Reading the interface of a minibinder for a DUF2185 protein

The starting design is a helical minibinder of 63 residues, modelled with its second and third helices lying against the strands and loops of a DUF2185 domain-containing protein from Bacteroidota. Every structure and binding outcome here is computed, and none has been measured.

Target sequence: MEFKFRDTKDKAVFTCNHVLKDGHPVLSVTHDSDGDWQFLCGKNSHTEEDAKIISLENAVALDPTVNQLFEMPVGVRAERKAIGEKWNPFRIG

Starting design: RSFEEKVKEVIAEVEEIYKKYGGIFGPEEEEFIRNQLNKESMEEVKELLELMAERWAREVRNQ

Predicted complex (target, then binder):
Amino acid sequence: MEFKFRDTKDKAVFTCNHVLKDGHPVLSVTHDSDGDWQFLCGKNSHTEEDAKIISLENAVALDPTVNQLFEMPVGVRAERKAIGEKWNPFRIG
Amino acid sequence: RSFEEKVKEVIAEVEEIYKKYGGIFGPEEEEFIRNQLNKESMEEVKELLELMAERWAREVRNQ
Repeated sequence: MEFKFRDTKDKAVFTCNHVLKDGHPVLSVTHDSDGDWQFLCGKNSHTEEDAKIISLENAVALDPTVNQLFEMPVGVRAERKAIGEKWNPFRIG
Repeated sequence: RSFEEKVKEVIAEVEEIYKKYGGIFGPEEEEFIRNQLNKESMEEVKELLELMAERWAREVRNQ
């Protein structure tokens, strides 16, 4: 399986229950100022209870199109309207 | 200590950390812990998961 990220495959990253349990697509990807990655569904907000920790390798396996974002710098979030649509990156903060 | 005993100890501590930050510990976190304990110490894994839980709680607070 293709893995384009520079981070290690076993890096801890966030996803949400909606992606893992409810079959929602990954629609929002964040590379935050701490260097963490988040791979979330398209809901406008999440609660503490929504978070799941998985490896970066598992996040890529869930949706390999996130490989398109491998060069996205810290402090940037990319969103898309649906699987297969273009990622729209923007600076957060 | 056996590998399974290490896993149980880390799970117990991480479950308490998750209660502190409002998260729900589940089988995904357990699988991550098992994989990490193959190459990192118990202390390193506990510290990582506490940091992750704290960072997520901060993210939620700022939404």

In the middle of the interface, the binder's Phe32, Leu48, Leu49 and Met52 cover a largely nonpolar patch around the target's Ala12, Phe14 and Ile53, with the binder's Trp56 alongside. Around them lie charged target residues, including Lys21, Lys52, Asp10, Asp34 and Asp36. Each mutant carries one swap in the binder and is compared with the reference, meaning the best design so far.

What happens with Y18F, in the first helix? The mutant comes out far behind in the prediction. The binder's Tyr18 only grazes the target's Ile53, yet without its hydroxyl the binder cannot be placed reliably. So slight a contact does not explain the loss.

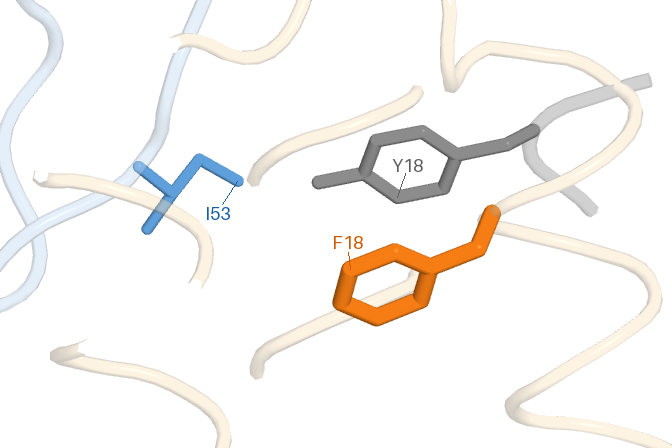
Y18F near the target's Ile53, with the mutant laid onto the reference pose, the old side chain in gray, the new one in orange and the target residue in blue. In every panel, a dashed line is a polar contact in that particular model; the text follows the consensus of the predictions, so the two can differ.

How does M52I fare in the third helix? It is predicted to be highly damaging. The binder's Met52 rests against the target's Ala12, Val13, Phe14 and Ile53, and the mutant has no convincing bound arrangement. Isoleucine is also hydrophobic, but its shorter, branched shape probably cannot follow this surface as flexible methionine does.

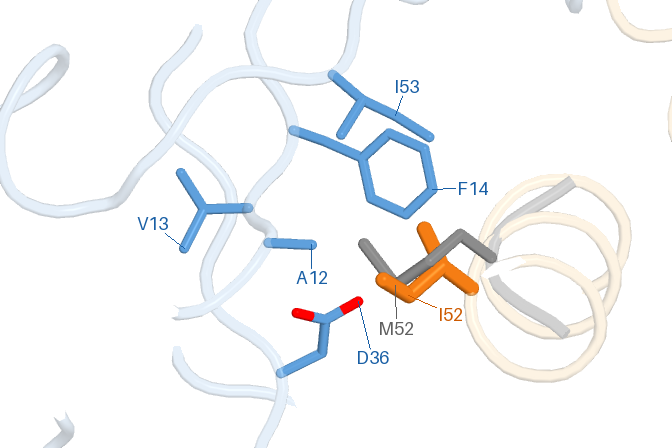
M52I beside the target's Ala12, Val13, Phe14, Asp36 and Ile53.

What about shortening an amide side chain with Q36N? This mutant is expected to be a weaker binder. Gln36, in the binder's second helix, hydrogen-bonds to the backbone of the target's Asp10. With asparagine the pose becomes uncertain, perhaps because the amide no longer reaches.

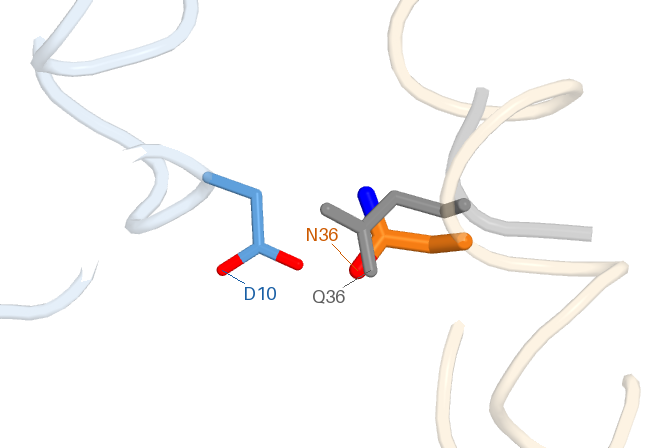
Q36N beside the target's Asp10.

What does reversing a charge with K39E do? The mutant underperforms badly in silico. Lys39, a turn further along the binder's helix, leans on the target's Asp10 and forms a salt bridge with it. Glutamate yields no dependable pose, plausibly because the positive partner for that aspartate is gone.

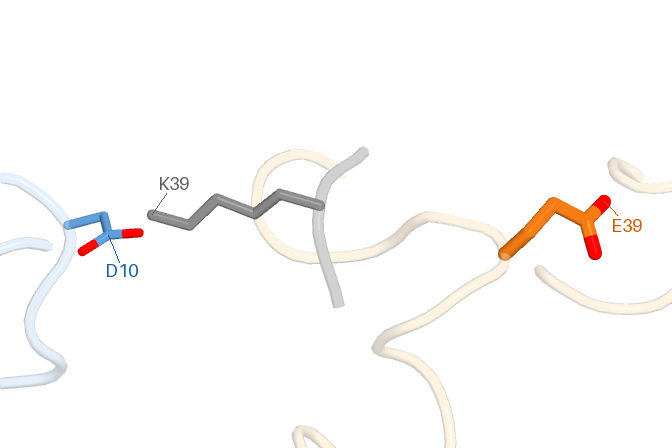
K39E near the target's Asp10, with the mutant laid onto the reference pose.

How does Y21E do in the first helix? It comes out behind in the prediction. The binder's Tyr21 just brushes the target's Glu48, and the mutant's placement is unclear. Bringing two acids together could be unfavorable, though the contacts offer little evidence of the cause.

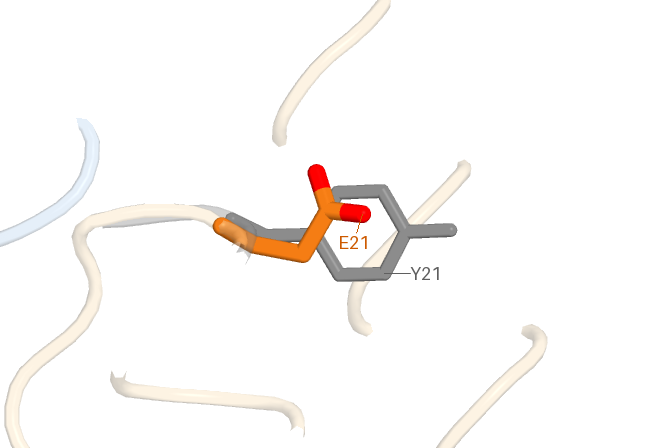
Y21E, with no target residue close enough to be drawn.

What happens with L51Y, in the third helix? The mutant is expected to be a much stronger binder, and it becomes the reference. The binder's Leu51 has no lasting contact with the target, whereas Tyr51 lies against the target's Asp36 and hydrogen-bonds to it. The longer side chain seems well suited to delivering a donor to this acidic spot.

Nearby contacts shift too. The binder's Arg55 gains packing against the target's Phe14 and a salt bridge to its Asp32, while the binder's Glu59 gains a hydrogen bond to the target's Gln38. The binder's Leu49 and Arg55 stop packing against the target's Ile53 and Asp34, respectively.

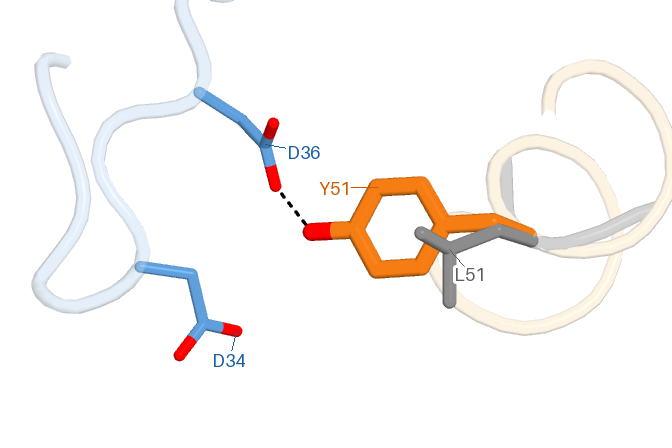
L51Y beside the target's Asp34 and Asp36.

What if E59M removes a charge further along that helix? The swap is predicted to be deleterious. The binder's Glu59 touches and hydrogen-bonds to the target's Gln38 and pairs with its Arg77, while methionine keeps only a glancing contact with that glutamine. Some packing is gained elsewhere, but it apparently cannot replace the polar interactions.

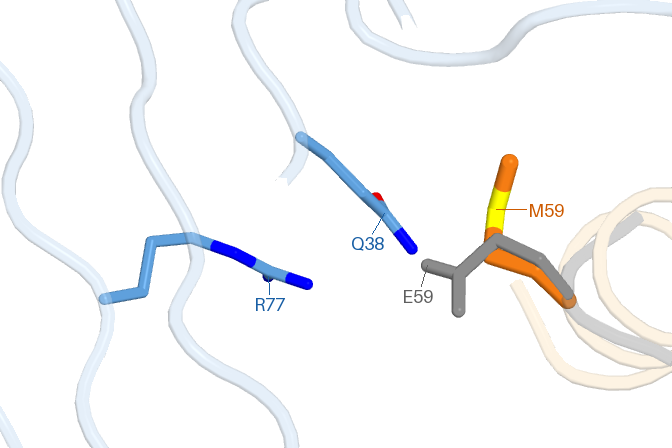
E59M beside the target's Gln38 and Arg77.

How does W56Q, also in the third helix, compare? It falls far behind in the prediction. The binder's Trp56 nestles among the target's Phe14, Leu40, His46, Glu48 and Ala51 and hydrogen-bonds to the backbone of its Thr47. Glutamine gives no trustworthy pose. It can still donate a hydrogen bond, so the broad aromatic surface is probably what is missed.

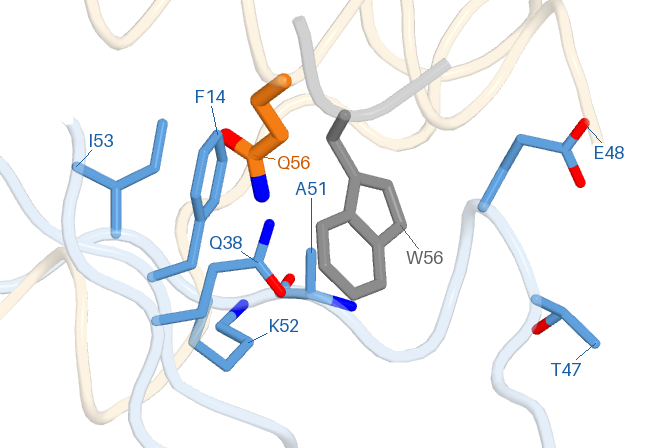
W56Q laid onto the reference pose, among target residues including Phe14, Thr47, Glu48 and Ala51.

What does G26W do in the loop before the second helix? It is predicted to be very damaging. The binder's Gly26 hardly meets the target's Lys52, whereas tryptophan presses against both that lysine and the target's Asn17. Meanwhile, the binder's Glu28 and Glu29 both lose their salt bridges to the lysine. The new packing appears to displace more valuable charge pairs.

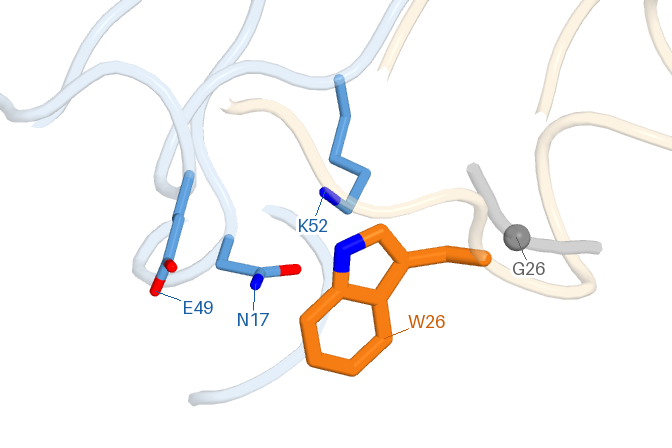
G26W beside the target's Asn17, Glu49 and Lys52.

And E29N, in the second helix? This mutant is expected to be a much weaker binder. The binder's Glu29 forms a salt bridge with the target's Lys52 and a hydrogen bond to the backbone of its Ile53. Asparagine keeps only the hydrogen bond, which points to the charge pair as the important part.

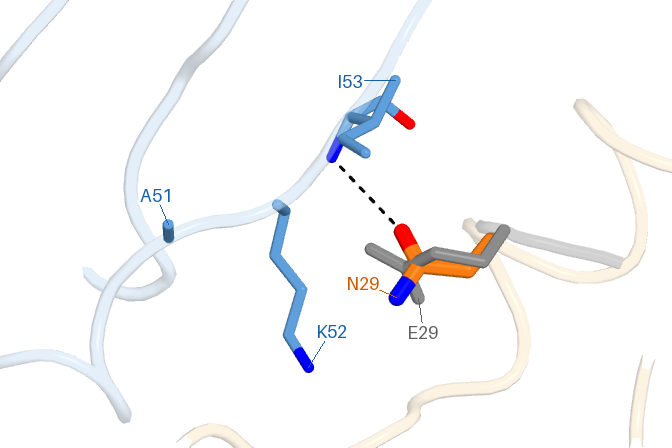
E29N beside the target's Ala51, Lys52 and Ile53.

What happens at the binder's C-terminus with Q63M? The mutant underperforms by a wide margin in silico. Both side chains lie against the target's Ser45 and His46, but the hydrogen bond from the binder's Gln63 to the histidine's backbone disappears. Packing alone seems insufficient on this target loop.

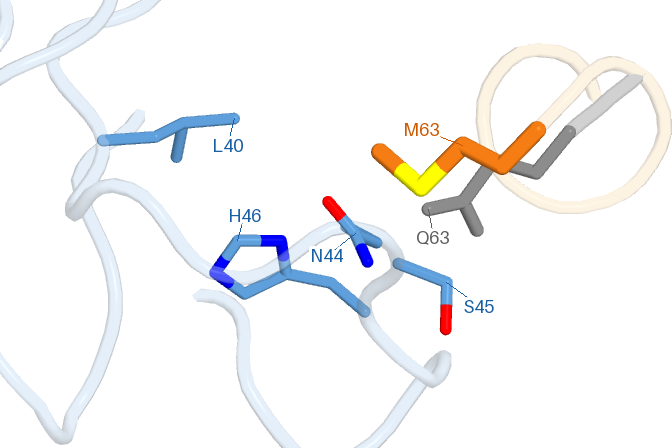
Q63M beside the target's Leu40, Asn44, Ser45 and His46.

How does the charge reversal E29K fare? It is predicted to be strongly deleterious. The binder's Glu29 links to the target's Lys52 and Ile53, whereas the mutant has no well-defined place on the target. Like asparagine, lysine removes the acid that seems to matter here, and it may add repulsion too.

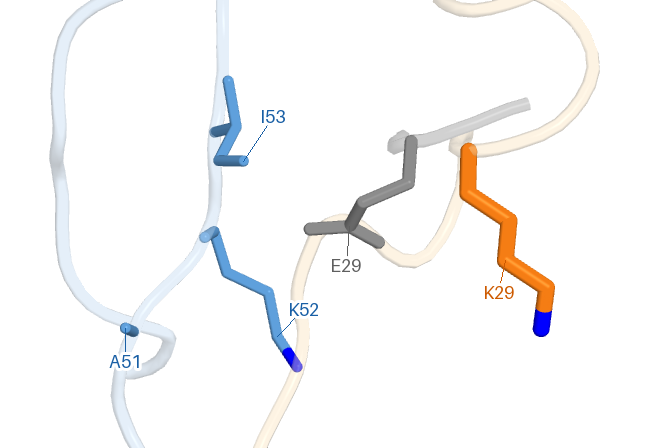
E29K beside the target's Ala51, Lys52 and Ile53.

What about trimming a side chain with K39A? The prediction puts this mutant far behind. Alanine cannot make the salt bridge that joins the binder's Lys39 to the target's Asp10, and no reliable complex emerges. Together with K39E, this suggests that losing the lysine is costly even without an added negative charge.

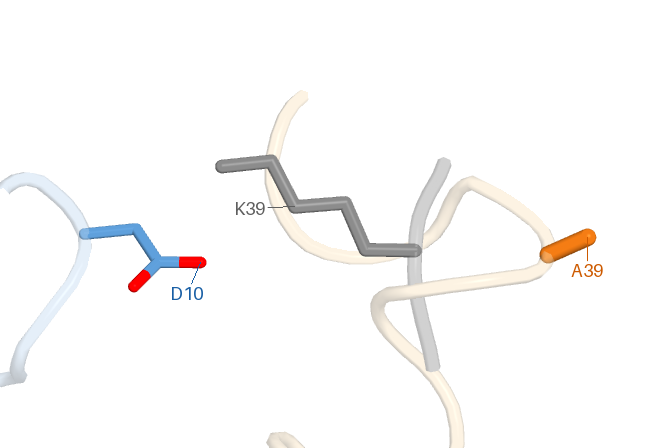
K39A near the target's Asp10, with the mutant laid onto the reference pose.

What comes of exchanging one positive residue for another with R55K? The mutant outperforms the reference in silico and takes its place. In the binder's third helix, Lys55 keeps arginine's salt bridges to the target's Asp32, Asp34 and Asp36 and the contact with its Phe14, and adds packing against its Asp36. The compact charged tip may fit this acidic cluster better.

There are trade-offs. The binder's Arg58 loses its salt bridge to the target's Asp34. The binder's Glu59 no longer pairs with the target's Arg77 or packs against its Gln38, and it now sits near the like charge of the target's Asp32.

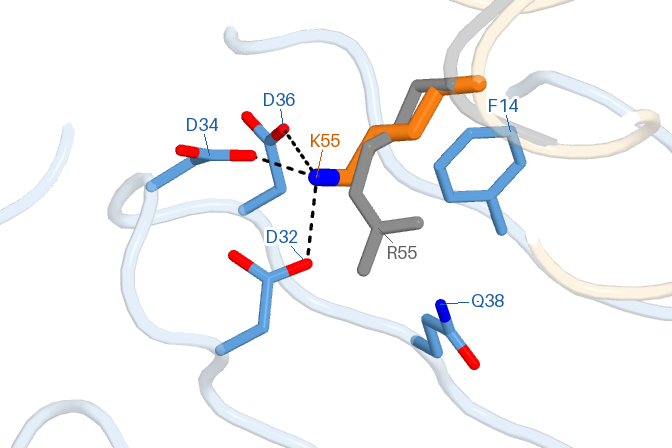
R55K beside the target's Phe14, Asp32, Asp34, Asp36 and Gln38.

How does Q63M do now that the binder carries Lys55? It is again expected to give a weaker binder, though by a smaller margin. Methionine keeps the contact with the target's Ser45, and the binder's Val60 gains one with the target's His46. The hydrogen bond to that histidine's backbone is lost once more, making it the likely cause in both settings.

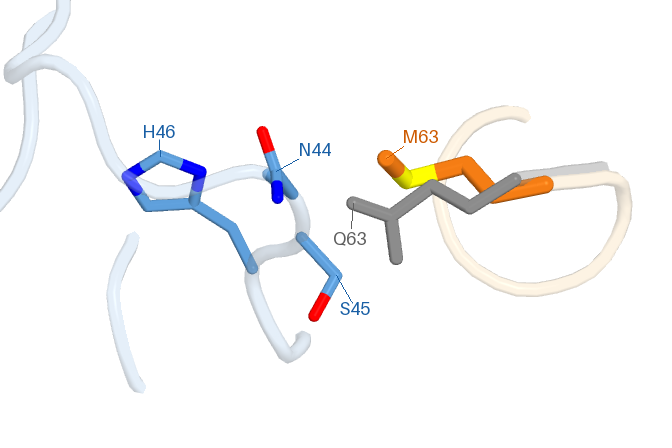
Q63M beside the target's Asn44, Ser45 and His46.

What does removing a hydroxyl with Y51F do? It is predicted to be severely damaging. The binder's Phe51 cannot make tyrosine's hydrogen bond to the target's Asp36, and its ring rests against the target's Asp34 instead. The binder's Lys55 also loses its packing against the target's Phe14 and Asp36. The hydroxyl therefore seems central to the benefit of tyrosine.

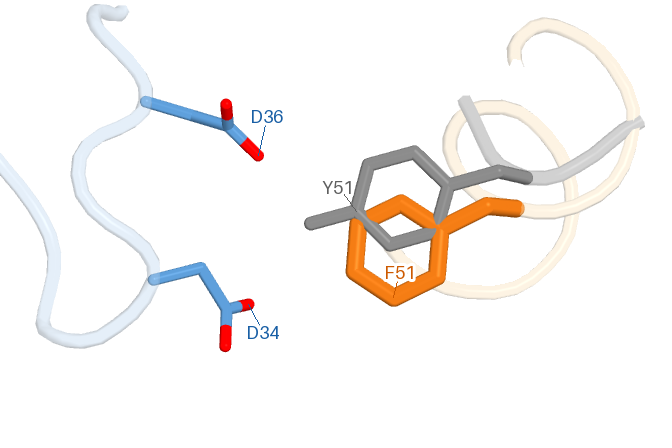
Y51F beside the target's Asp34 and Asp36.

How does V60G fare near the end of the third helix? It underperforms heavily in silico. The binder's Val60 covers the target's Thr47 and Glu48, while glycine only skims its His46. The binder's Arg61 gains a salt bridge to the target's Glu48, but contacts with the target's Asp10 and Ser45 are lost elsewhere. Glycine may both leave a gap and loosen the helix.

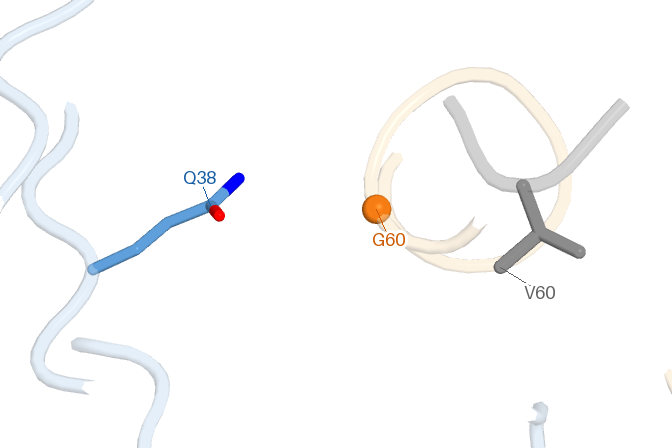
V60G near the target's Gln38, with the reference binder laid onto the mutant's pose.

What about E40G, in the loop after the second helix? This mutant comes out far behind in the prediction. Neither Glu40 nor Gly40 of the binder makes a consistent contact with the target, so the contacts do not explain the result. A more flexible link between the helices is one possibility.

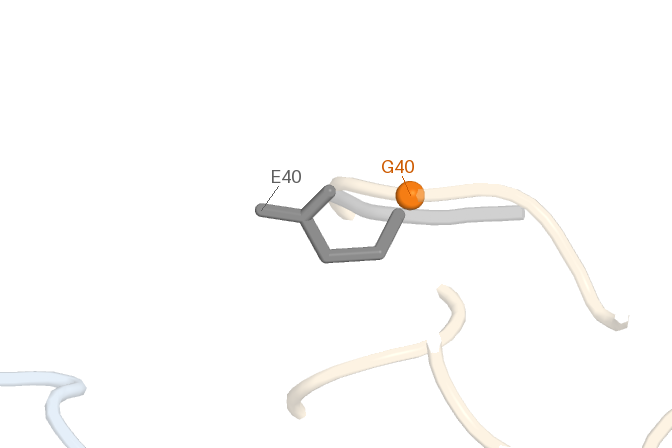
E40G, with no target residue close enough to be drawn.

What happens with G23M, in the loop after the first helix? The swap is predicted to be beneficial and is carried forward. The binder's Gly23 scarcely reaches the target's Glu48, whereas Met23 settles against the target's Ala51, probably extending the nonpolar contact surface. The binder's Trp56 trades the target's Glu48 for its Asp50, and the binder's Val60 picks up the target's His46. The binder's Glu28 stops packing against the target's Lys52 but keeps the salt bridge.

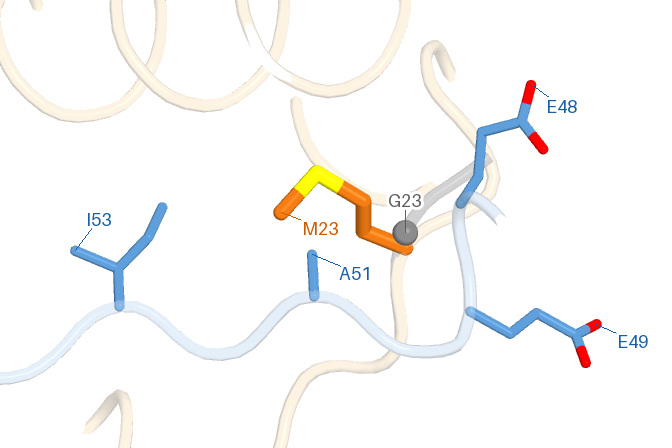
G23M beside the target's Glu48, Glu49, Ala51 and Ile53.

The best design in the series combines L51Y, R55K and G23M. Its interface is predicted with confidence, and it is expected to be a much stronger binder than the starting design.

Final design: RSFEEKVKEVIAEVEEIYKKYGMIFGPEEEEFIRNQLNKESMEEVKELLEYMAEKWAREVRNQ

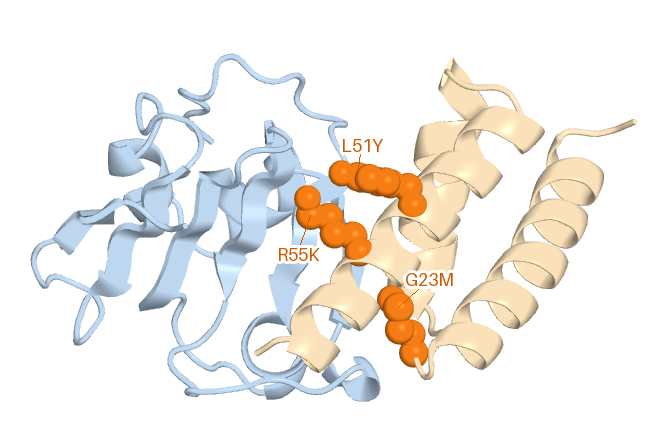
The final complex, with the target in pale blue, the binder in pale orange and the side chains that differ from the start as orange spheres.

For this target, the predictions favor a closely fitted hydrophobic center. That means flexible Met52 on the binder over the target's Ala12, Val13, Phe14 and Ile53, supported by the binder's broad Trp56 and its Val60, with Met23 reaching in from a binder loop. The binder's Phe32, Leu48 and Leu49 also sit in this center, though no swap tests them.

Around the center, they favor matched charges and well-placed hydrogen bonds. The binder's acidic Glu29 faces the target's Lys52, the binder's Lys39 meets the target's Asp10, and the binder's Lys55 is preferred over arginine among the target's Asp32, Asp34 and Asp36. On the binder, Tyr51, Gln36, Glu59 and Gln63 supply hydrogen bonds to the target's Asp36, Asp10 backbone, Gln38 and His46 backbone, respectively.

The predictions argue against removing or shortening those polar groups, crowding the target's Lys52 with bulk at binder position 26, or putting glycine at binder positions 40 or 60. They also favor keeping the binder's Tyr18 and Tyr21, even though both make very little contact with the target.